# Reading a nanobody's contacts with a bacterial cupin

A phenylalanine sits in a short helix of our target, a cupin domain-containing protein from Actinomycetota. Around it lie another helix and loops rich in alanine, proline and acidic residues. The binder is a 113-residue nanobody.

Target sequence: MSFRRVITGHDSSGAAIFLADEQVESIGAGGFSYDPIWATDNAPIVPNDGSIPKHPVFFPVPGGSRVITWVAQPEGTAAPEATPEELDAAAPGLFGHMETDDPGMHTTQTIDIDIVMSGEIWMEVDNGEQVHLKQGDVLIQNGTRHRWVNRSSSPTVILSVIIGADKV

Starting nanobody: EVQLVESGGGVVQPGGSLRLSCVASRILVNTTDMAWYRQTPGNQRDWLATILRYGYLKYADSVKGRFTVSRDNAKNTVYLQMNSLRPEDTALYYCRDFRHDYWGQGTLVTVSS

This is the structural model for those sequences.
Amino acid sequence: MSFRRVITGHDSSGAAIFLADEQVESIGAGGFSYDPIWATDNAPIVPNDGSIPKHPVFFPVPGGSRVITWVAQPEGTAAPEATPEELDAAAPGLFGHMETDDPGMHTTQTIDIDIVMSGEIWMEVDNGEQVHLKQGDVLIQNGTRHRWVNRSSSPTVILSVIIGADKV
Amino acid sequence: EVQLVESGGGVVQPGGSLRLSCVASRILVNTTDMAWYRQTPGNQRDWLATILRYGYLKYADSVKGRFTVSRDNAKNTVYLQMNSLRPEDTALYYCRDFRHDYWGQGTLVTVSS
Repeated sequence: MSFRRVITGHDSSGAAIFLADEQVESIGAGGFSYDPIWATDNAPIVPNDGSIPKHPVFFPVPGGSRVITWVAQPEGTAAPEATPEELDAAAPGLFGHMETDDPGMHTTQTIDIDIVMSGEIWMEVDNGEQVHLKQGDVLIQNGTRHRWVNRSSSPTVILSVIIGADKV
Repeated sequence: EVQLVESGGGVVQPGGSLRLSCVASRILVNTTDMAWYRQTPGNQRDWLATILRYGYLKYADSVKGRFTVSRDNAKNTVYLQMNSLRPEDTALYYCRDFRHDYWGQGTLVTVSS
């Protein structure tokens, strides 16, 4: 799915201006893809030049952020394959977070704000607990171990705002 | 119900190679994450390698560089290529499907002179 992204900034006099108005291109390999809407590393500074960090790792460092959209296919959908190298290039660090004895389950030091843009999805946590989310529902994840399962028959689109957090 | 059948085990000398097969029925191997484990008597099953449905590969440190997992969708089969075998690789080898959490019956590999 392609999203229009409008970016604002400031000119040399400090006046508010539009820096860009563009369609976001998906990143992916094989059956895996996402739309990289925005990213920051470190505490963001304003004014800035409206740029995104070059070659960002998939999950943000503490104080950084990622804004993505992605599609959860129905459970049991065949996935076109890609090589591990292609997958690592598309999403540096993502697949390293997947658990060995429970693939799909992962934990990150992040606060995630997940919004169901269309469709429905189930989000599983520990001990068999899960929640069913529908279009317009908002989930806040405070660094929790989880996996996503689409038990419906149609693709689901999710917007995720991922905020890098410190561990204390 | 999902069924996984392992084969290809046998007796091999140290330094030798074997290829194990895991043939699936009632599930397509490209719709699920699959893994290989092994077990020696009196011990828990040890994870060896995983192939995610997207094609991503993960290996345990103990077999990295010697074992390779692969998938053939046309034959609905997952393979474990085992090279440079050592006596400590002697075990019963299992494949596992994570979508329904099924295990095969296992195939025995013996590495001895």

Every structure and binding effect here is computed, not measured. Residues are numbered sequentially along each chain, without an antibody numbering scheme. Each mutant is built on the running best and compared with it, and its replacements carry forward only if it takes over that role.

## 1. N30S and K58F

Q: The binder's Asn30, in CDR1, makes a backbone hydrogen bond with target Ala79, and its Lys58, in CDR2, bonds to the backbone of target Met98. What do N30S and K58F do?

A: The mutant is predicted to bind better and becomes the running best. Ser30 keeps the backbone bond, which needs no particular side chain, while Phe58 rests against target Thr100.

Elsewhere, binder Trp47 reaches target Asp101, Thr50 bonds to the Thr100 backbone, and Arg53 meets Ala79. Binder Tyr37 loses its bond to Asp101, and Tyr54 leaves Leu87. This resettling may explain the gain, though neither replacement is tested alone.

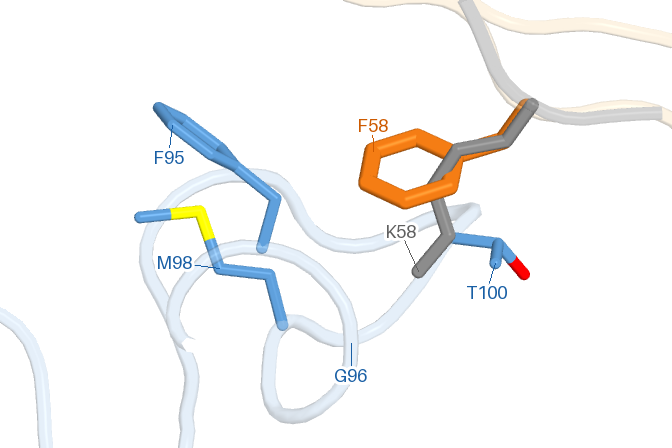
K58F beside target Phe95, Met98 and Thr100, with the old side chain gray, the new one orange and the target blue. In every panel, a dashed line is a polar contact in that particular model; only those that persist from model to model count as bonds in the text.

## 2. G55L and L57M

Q: In CDR2, Gly55 grazes target Glu81, Ala82, Pro84 and Leu87, while Leu57 leans on Pro84. How do G55L and L57M fare?

A: Predicted binding is far weaker, and the nanobody has no reliable placement. Glycine may allow a close approach or a backbone turn that leucine cannot.

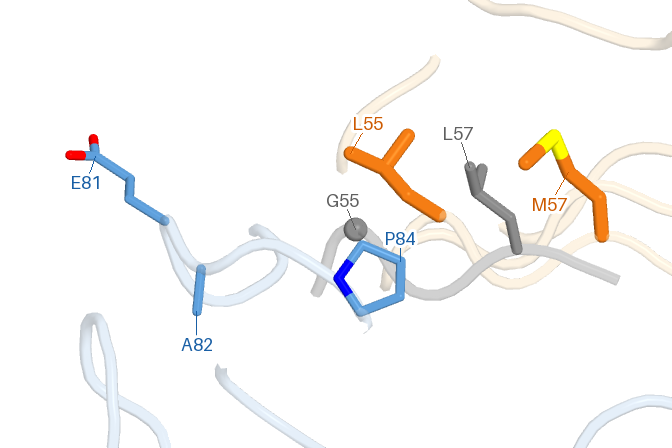
G55L and L57M near target Glu81, Ala82 and Pro84.

## 3. G55I and R99Q

Q: What if G55I fills that same glycine position while R99Q replaces the CDR3 arginine lying against target Glu75 and Gly76?

A: Computed binding drops sharply, with no dependable pose. Crowding at position 55 would fit both glycine mutants, but losing a positive charge near Glu75 could also hurt.

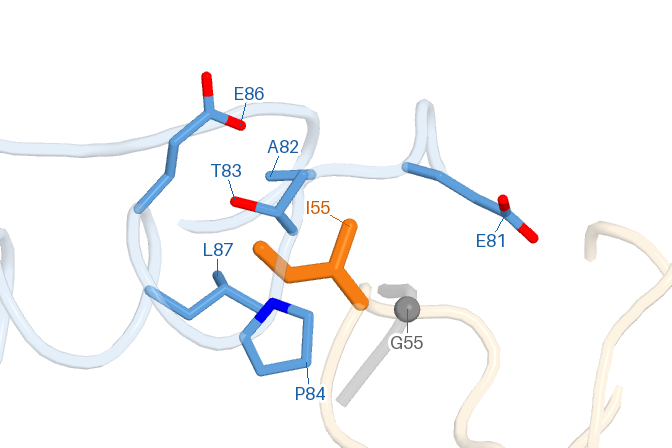
G55I laid onto the earlier pose, near target Glu81, Pro84 and Leu87.

## 4. R53W, F58N and R99Y

Q: Binder Arg53 touches target Ala79, Phe58 touches Thr100, and Arg99 touches Glu75 and Gly76. What follows from R53W, F58N and R99Y?

A: The trio is predicted to bind much worse, and its position is uncertain. Two flexible, charged side chains become rigid rings while another ring disappears, so several causes are plausible.

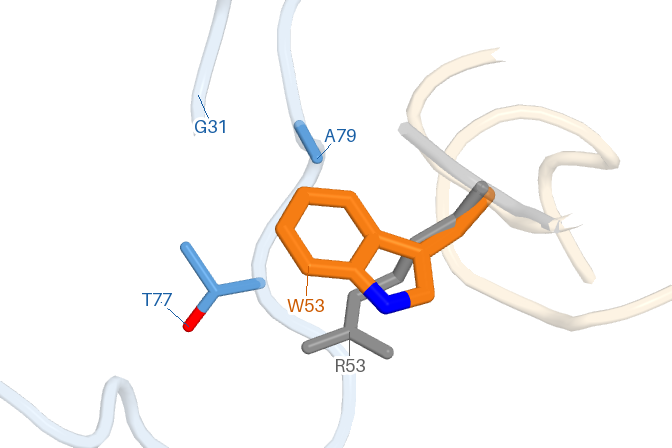
R53W overlaid on the earlier pose, with target Gly31, Thr77 and Ala79.

## 5. Y56A, F98V and R99S

Q: CDR2's Tyr56 nestles among target Pro84, Leu87, Asp88 and Phe95, hydrogen bonding to Asp88. In CDR3, Phe98 covers Asp101 and Pro103, and Arg99 meets Glu75 and Gly76. What about Y56A, F98V and R99S?

A: They are predicted to diminish binding greatly, leaving no convincing complex. All three side chains shrink, probably giving up too much contact surface.

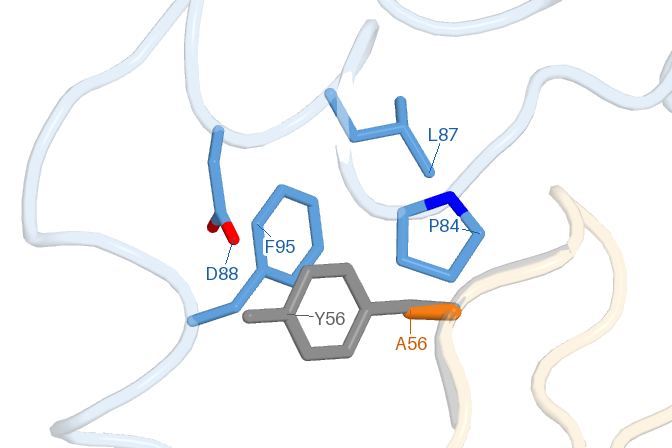
Y56A on the earlier pose, facing target Pro84, Leu87, Asp88 and Phe95.

## 6. D33G and R53W

Q: CDR1's Asp33 sits against target Pro103, and binder Arg53 against Ala79. What happens with D33G and R53W?

A: Computed binding goes down steeply, and no clear pose emerges. Tryptophan may again be too bulky beside Ala79, or glycine may loosen CDR1.

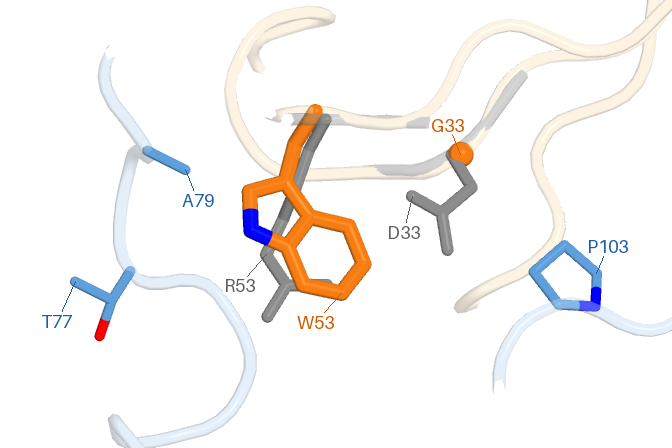
R53W and D33G on the earlier pose, with target Thr77, Ala79 and Pro103.

## 7. T31F and L57S

Q: CDR1's Thr31 lies along target Gly76, Thr77 and Ala78, and binder Leu57 meets Pro84. How does T31F pair with L57S?

A: The pair is predicted to bind far worse, without a settled orientation. A ring may not fit against that loop, and serine offers proline little nonpolar surface.

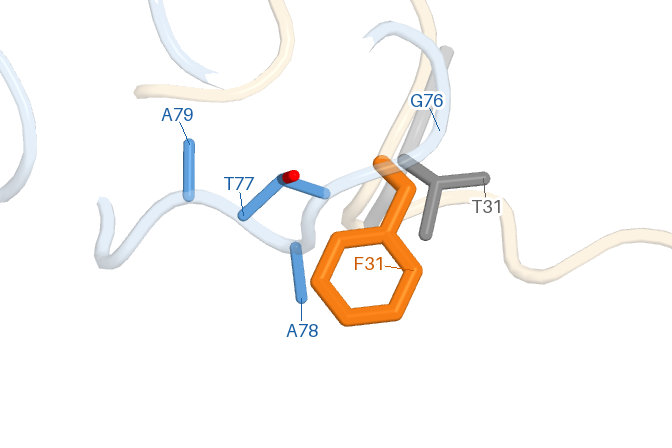
T31F placed on the earlier pose, along target Gly76 to Ala79.

## 8. L52V, Y54I and Y56F

Q: Binder Leu52 touches target Phe95 and Pro103. Tyr54 touches Gly31, Phe32 and Ala79 and bonds backbone to backbone with Ala82, while Tyr56 bonds to Asp88 amid the helices. What do L52V, Y54I and Y56F bring?

A: Predicted binding is much weaker, with no trustworthy pose. The replacements are all hydrophobic, but they shorten a side chain, remove a ring and delete a hydroxyl. Shape and hydrogen bonding probably matter alongside greasiness.

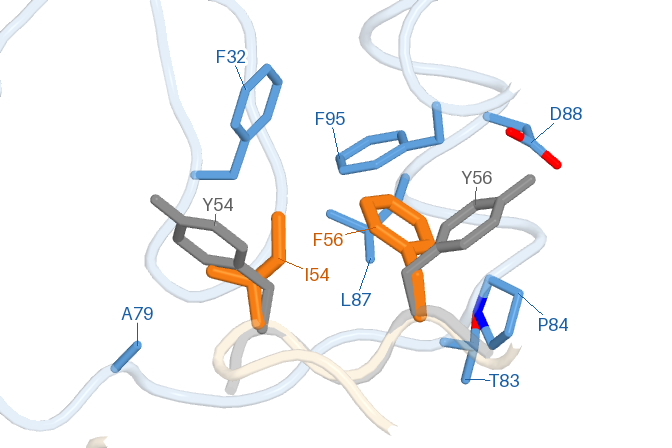
Y56F and Y54I on the earlier pose, near target Phe32, Ala79, Asp88 and Phe95.

## 9. T31Y and Y54R

Q: Binder Thr31 follows target Gly76 to Ala78, and Tyr54 lies against Gly31, Phe32 and Ala79. What is the effect of T31Y with Y54R?

A: Computed binding falls a long way, and docking is unresolved. Arginine may suit that nonpolar patch poorly, and position 31 again receives a ring it may lack room for.

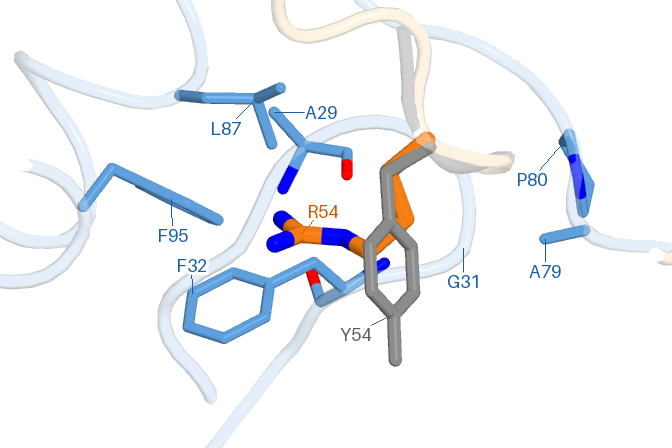
Y54R superimposed on the earlier pose, near target Gly31, Phe32 and Ala79.

## 10. Y56S and R96Y

Q: Binder Tyr56 spans target Pro84, Leu87, Asp88 and Phe95, whereas CDR3's Arg96 only brushes Asp101. Where do Y56S and R96Y lead?

A: This mutant is predicted to bind much worse and cannot be placed reliably. Serine keeps a hydroxyl, but probably lacks the reach to stand in for tyrosine.

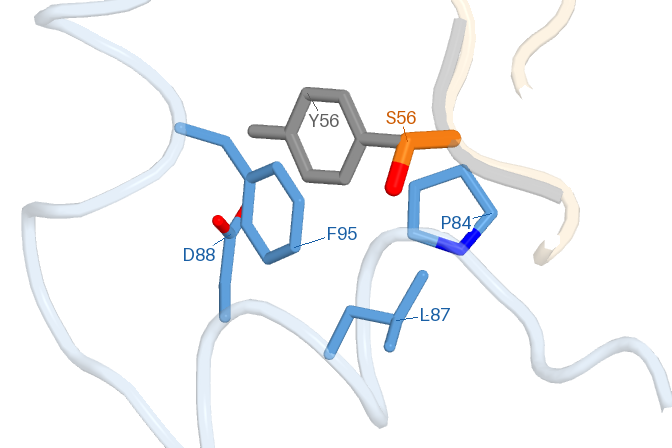
Y56S on the earlier pose, opposite target Pro84, Leu87, Asp88 and Phe95.

## 11. T50L, Y54H and F98L

Q: CDR2's Thr50 bonds to the backbone of target Thr100, Tyr54 adjoins Gly31, Phe32 and Ala79, and Phe98 covers Asp101 and Pro103. How do T50L, Y54H and F98L compare?

A: They are predicted to diminish binding severely, and the pose is in doubt. Leucine has no hydroxyl to offer Thr100, and the smaller residues at 54 and 98 may leave gaps.

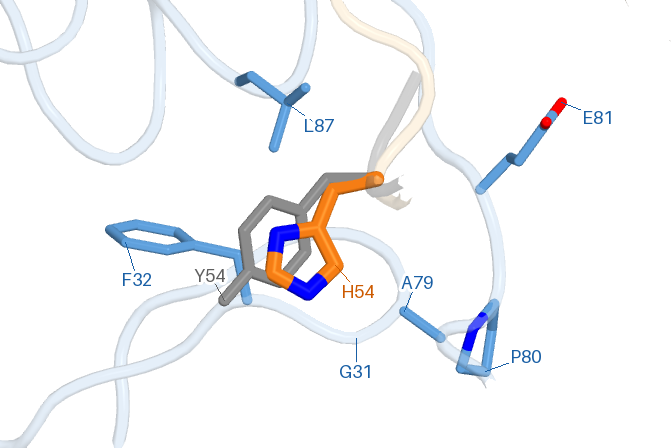
Y54H laid over the earlier pose, near target Gly31, Phe32 and Ala79.

## 12. D33T and F58L

Q: Binder Asp33 contacts target Pro103, and Phe58 contacts Thr100. What comes of D33T and F58L?

A: Predicted binding is far weaker, with no firm placement. Leucine may cover Thr100 less well than a flat ring, though losing the charge at 33 could contribute.

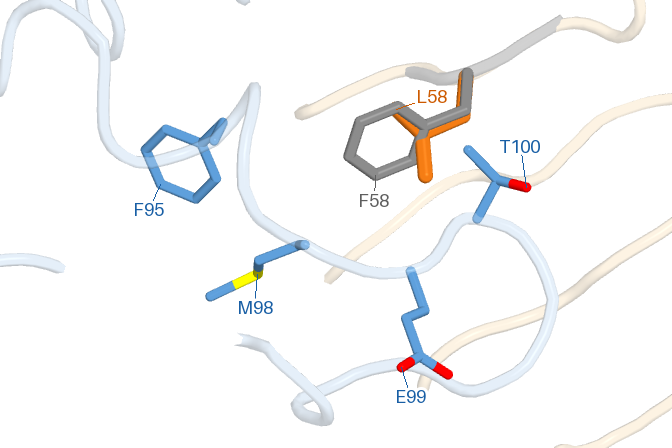
F58L on the earlier pose, near target Phe95, Met98 and Thr100.

## 13. R53V, L57W and F58Y

Q: In CDR2, Arg53 touches target Ala79, Leu57 touches Pro84, and Phe58 touches Thr100. What do R53V, L57W and F58Y do together?

A: They are predicted to boost binding, and this mutant becomes the running best. Val53 stays on Ala79 and Trp57 on Pro84. Tyr58 keeps Thr100, adds contact with Phe95 and hydrogen bonds to its backbone. That bond is an appealing explanation, as is tryptophan's broad face against proline, but the credit cannot be divided.

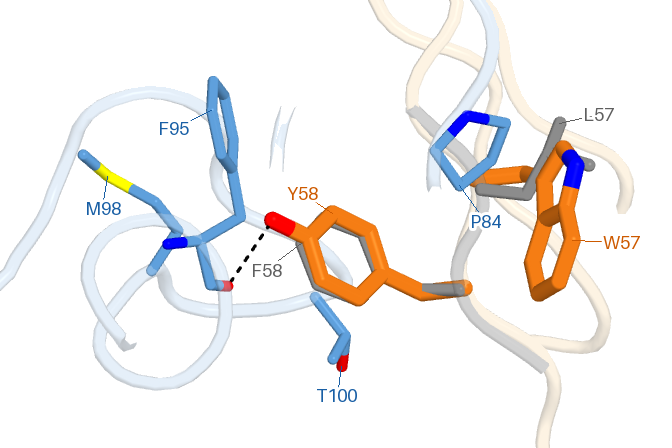
F58Y and L57W with target Pro84, Phe95, Met98 and Thr100.

## 14. W57L and Y58F

Q: Binder Trp57 rests on target Pro84, and Tyr58 engages Phe95 and Thr100. What if W57L and Y58F restore the previous residues, keeping Val53?

A: Computed binding goes down heavily, and the pose becomes unreliable. Valine alone therefore seems not to explain the preceding gain, which apparently needs Trp57, Tyr58 or both.

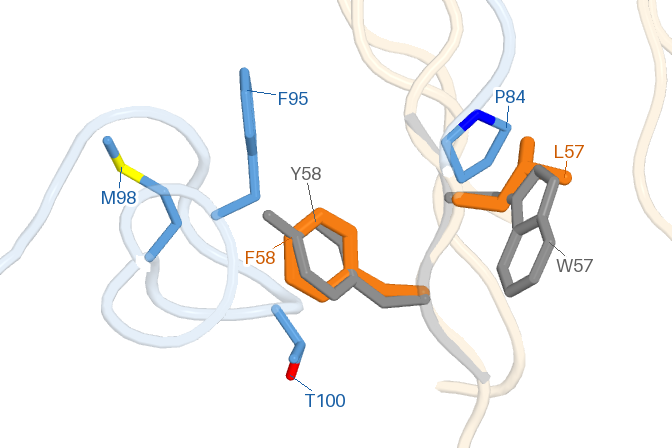
Y58F and W57L on the earlier pose, with target Pro84, Phe95 and Thr100.

## 15. T31Y and R99H

Q: Binder Thr31 borders target Gly76 to Ala78, and Arg99 borders Glu75 and Gly76. How do T31Y and R99H turn out?

A: The mutant is predicted to bind far worse, with no credible arrangement. Both replacements put rings against the same loop, and mostly neutral histidine may complement Glu75 less well than arginine.

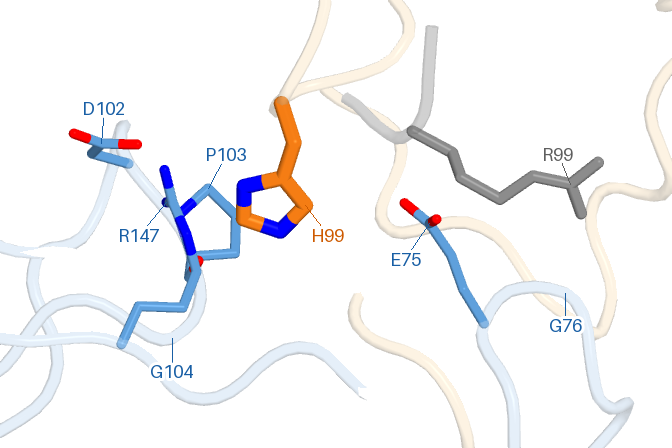
R99H set on the earlier pose, near target Glu75, Gly76 and Pro103.

## 16. D33G, Y56I and F98W

Q: Binder Asp33 and Phe98 share target Pro103, with Phe98 also on Asp101, while Tyr56 meets the helices and bonds to Asp88. What about D33G, Y56I and F98W?

A: Predicted binding is much weaker, and no pose stands out. Isoleucine cannot make the Asp88 bond, a likely loss in every position 56 mutant, though the changes around Pro103 may matter too.

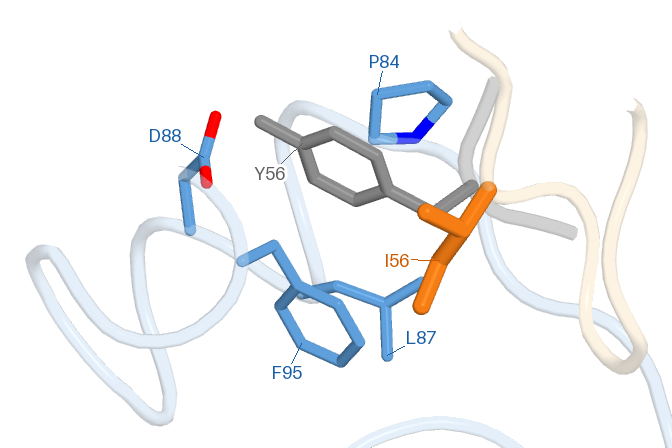
Y56I on the earlier pose, among target Pro84, Leu87, Asp88 and Phe95.

## 17. D33T, Y58F and D101N

Q: Binder Asp33 touches target Pro103, and Tyr58 meets Thr100 and bonds to the Phe95 backbone. The binder's own Asp101, in CDR3, has no lasting target contact. What do D33T, Y58F and D101N change?

A: Computed binding goes down markedly, and the pose shifts. Thr33 still touches Pro103 and Asn101 makes no stable contact. Phe58 keeps Thr100 but loses Phe95, and binder Leu52 slips off Pro103. The missing hydroxyl is a plausible cause, although it is not isolated.

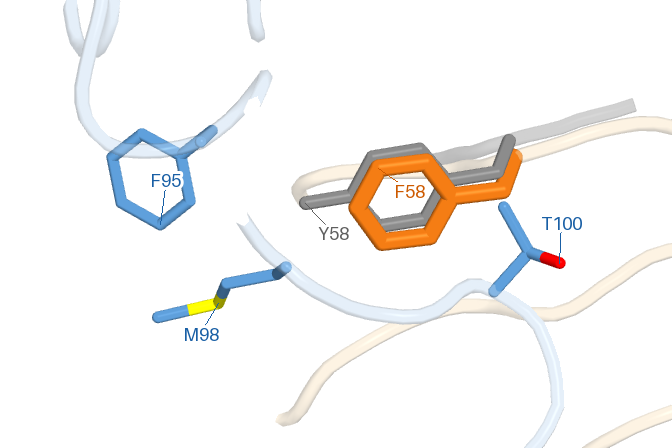
Y58F beside target Phe95, Met98 and Thr100.

## What this target wants

The overall best is mutant 13, carrying N30S, R53V, L57W and K58Y relative to the start. It is predicted to bind far better than the starting nanobody, with a confidently modelled interface.

Final nanobody: EVQLVESGGGVVQPGGSLRLSCVASRILVSTTDMAWYRQTPGNQRDWLATILVYGYWYYADSVKGRFTVSRDNAKNTVYLQMNSLRPEDTALYYCRDFRHDYWGQGTLVTVSS

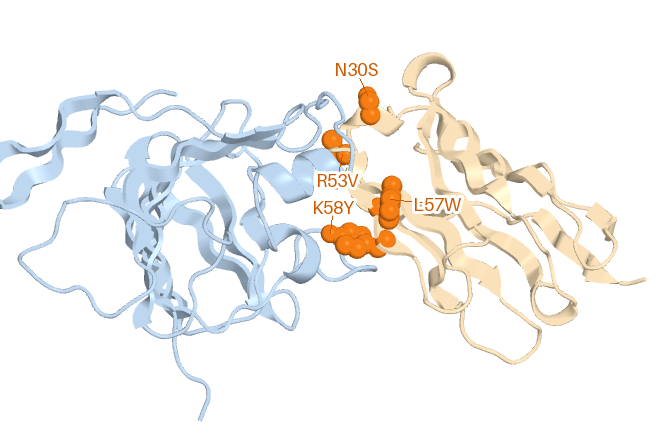
The final complex, target pale blue and binder pale orange, with side chains that differ from the start as orange spheres.

The predictions favor an aromatic CDR2. Binder Tyr54 lies against target Phe32 and Ala79, Tyr56 joins the helices and bonds to Asp88, Trp57 covers Pro84, and Tyr58 bonds to the Phe95 backbone. Leu52 and Val53 add compact nonpolar contacts.

Around this core, the modelled interface keeps small Thr31 against the Gly76 loop, Thr50 bonded to target Thr100, and Asp33 and Phe98 on Pro103. Arg99 sits by Glu75, framework Trp47 meets Thr100 and Asp101, and framework Arg71 forms a salt bridge with Glu81.

The predictions disfavor bulk at binder positions 31 and 55, tryptophan at 53, and giving up the CDR2 tyrosines or Arg99. Every mutant combines replacements, so these preferences are patterns across mutants, and each still needs its own test.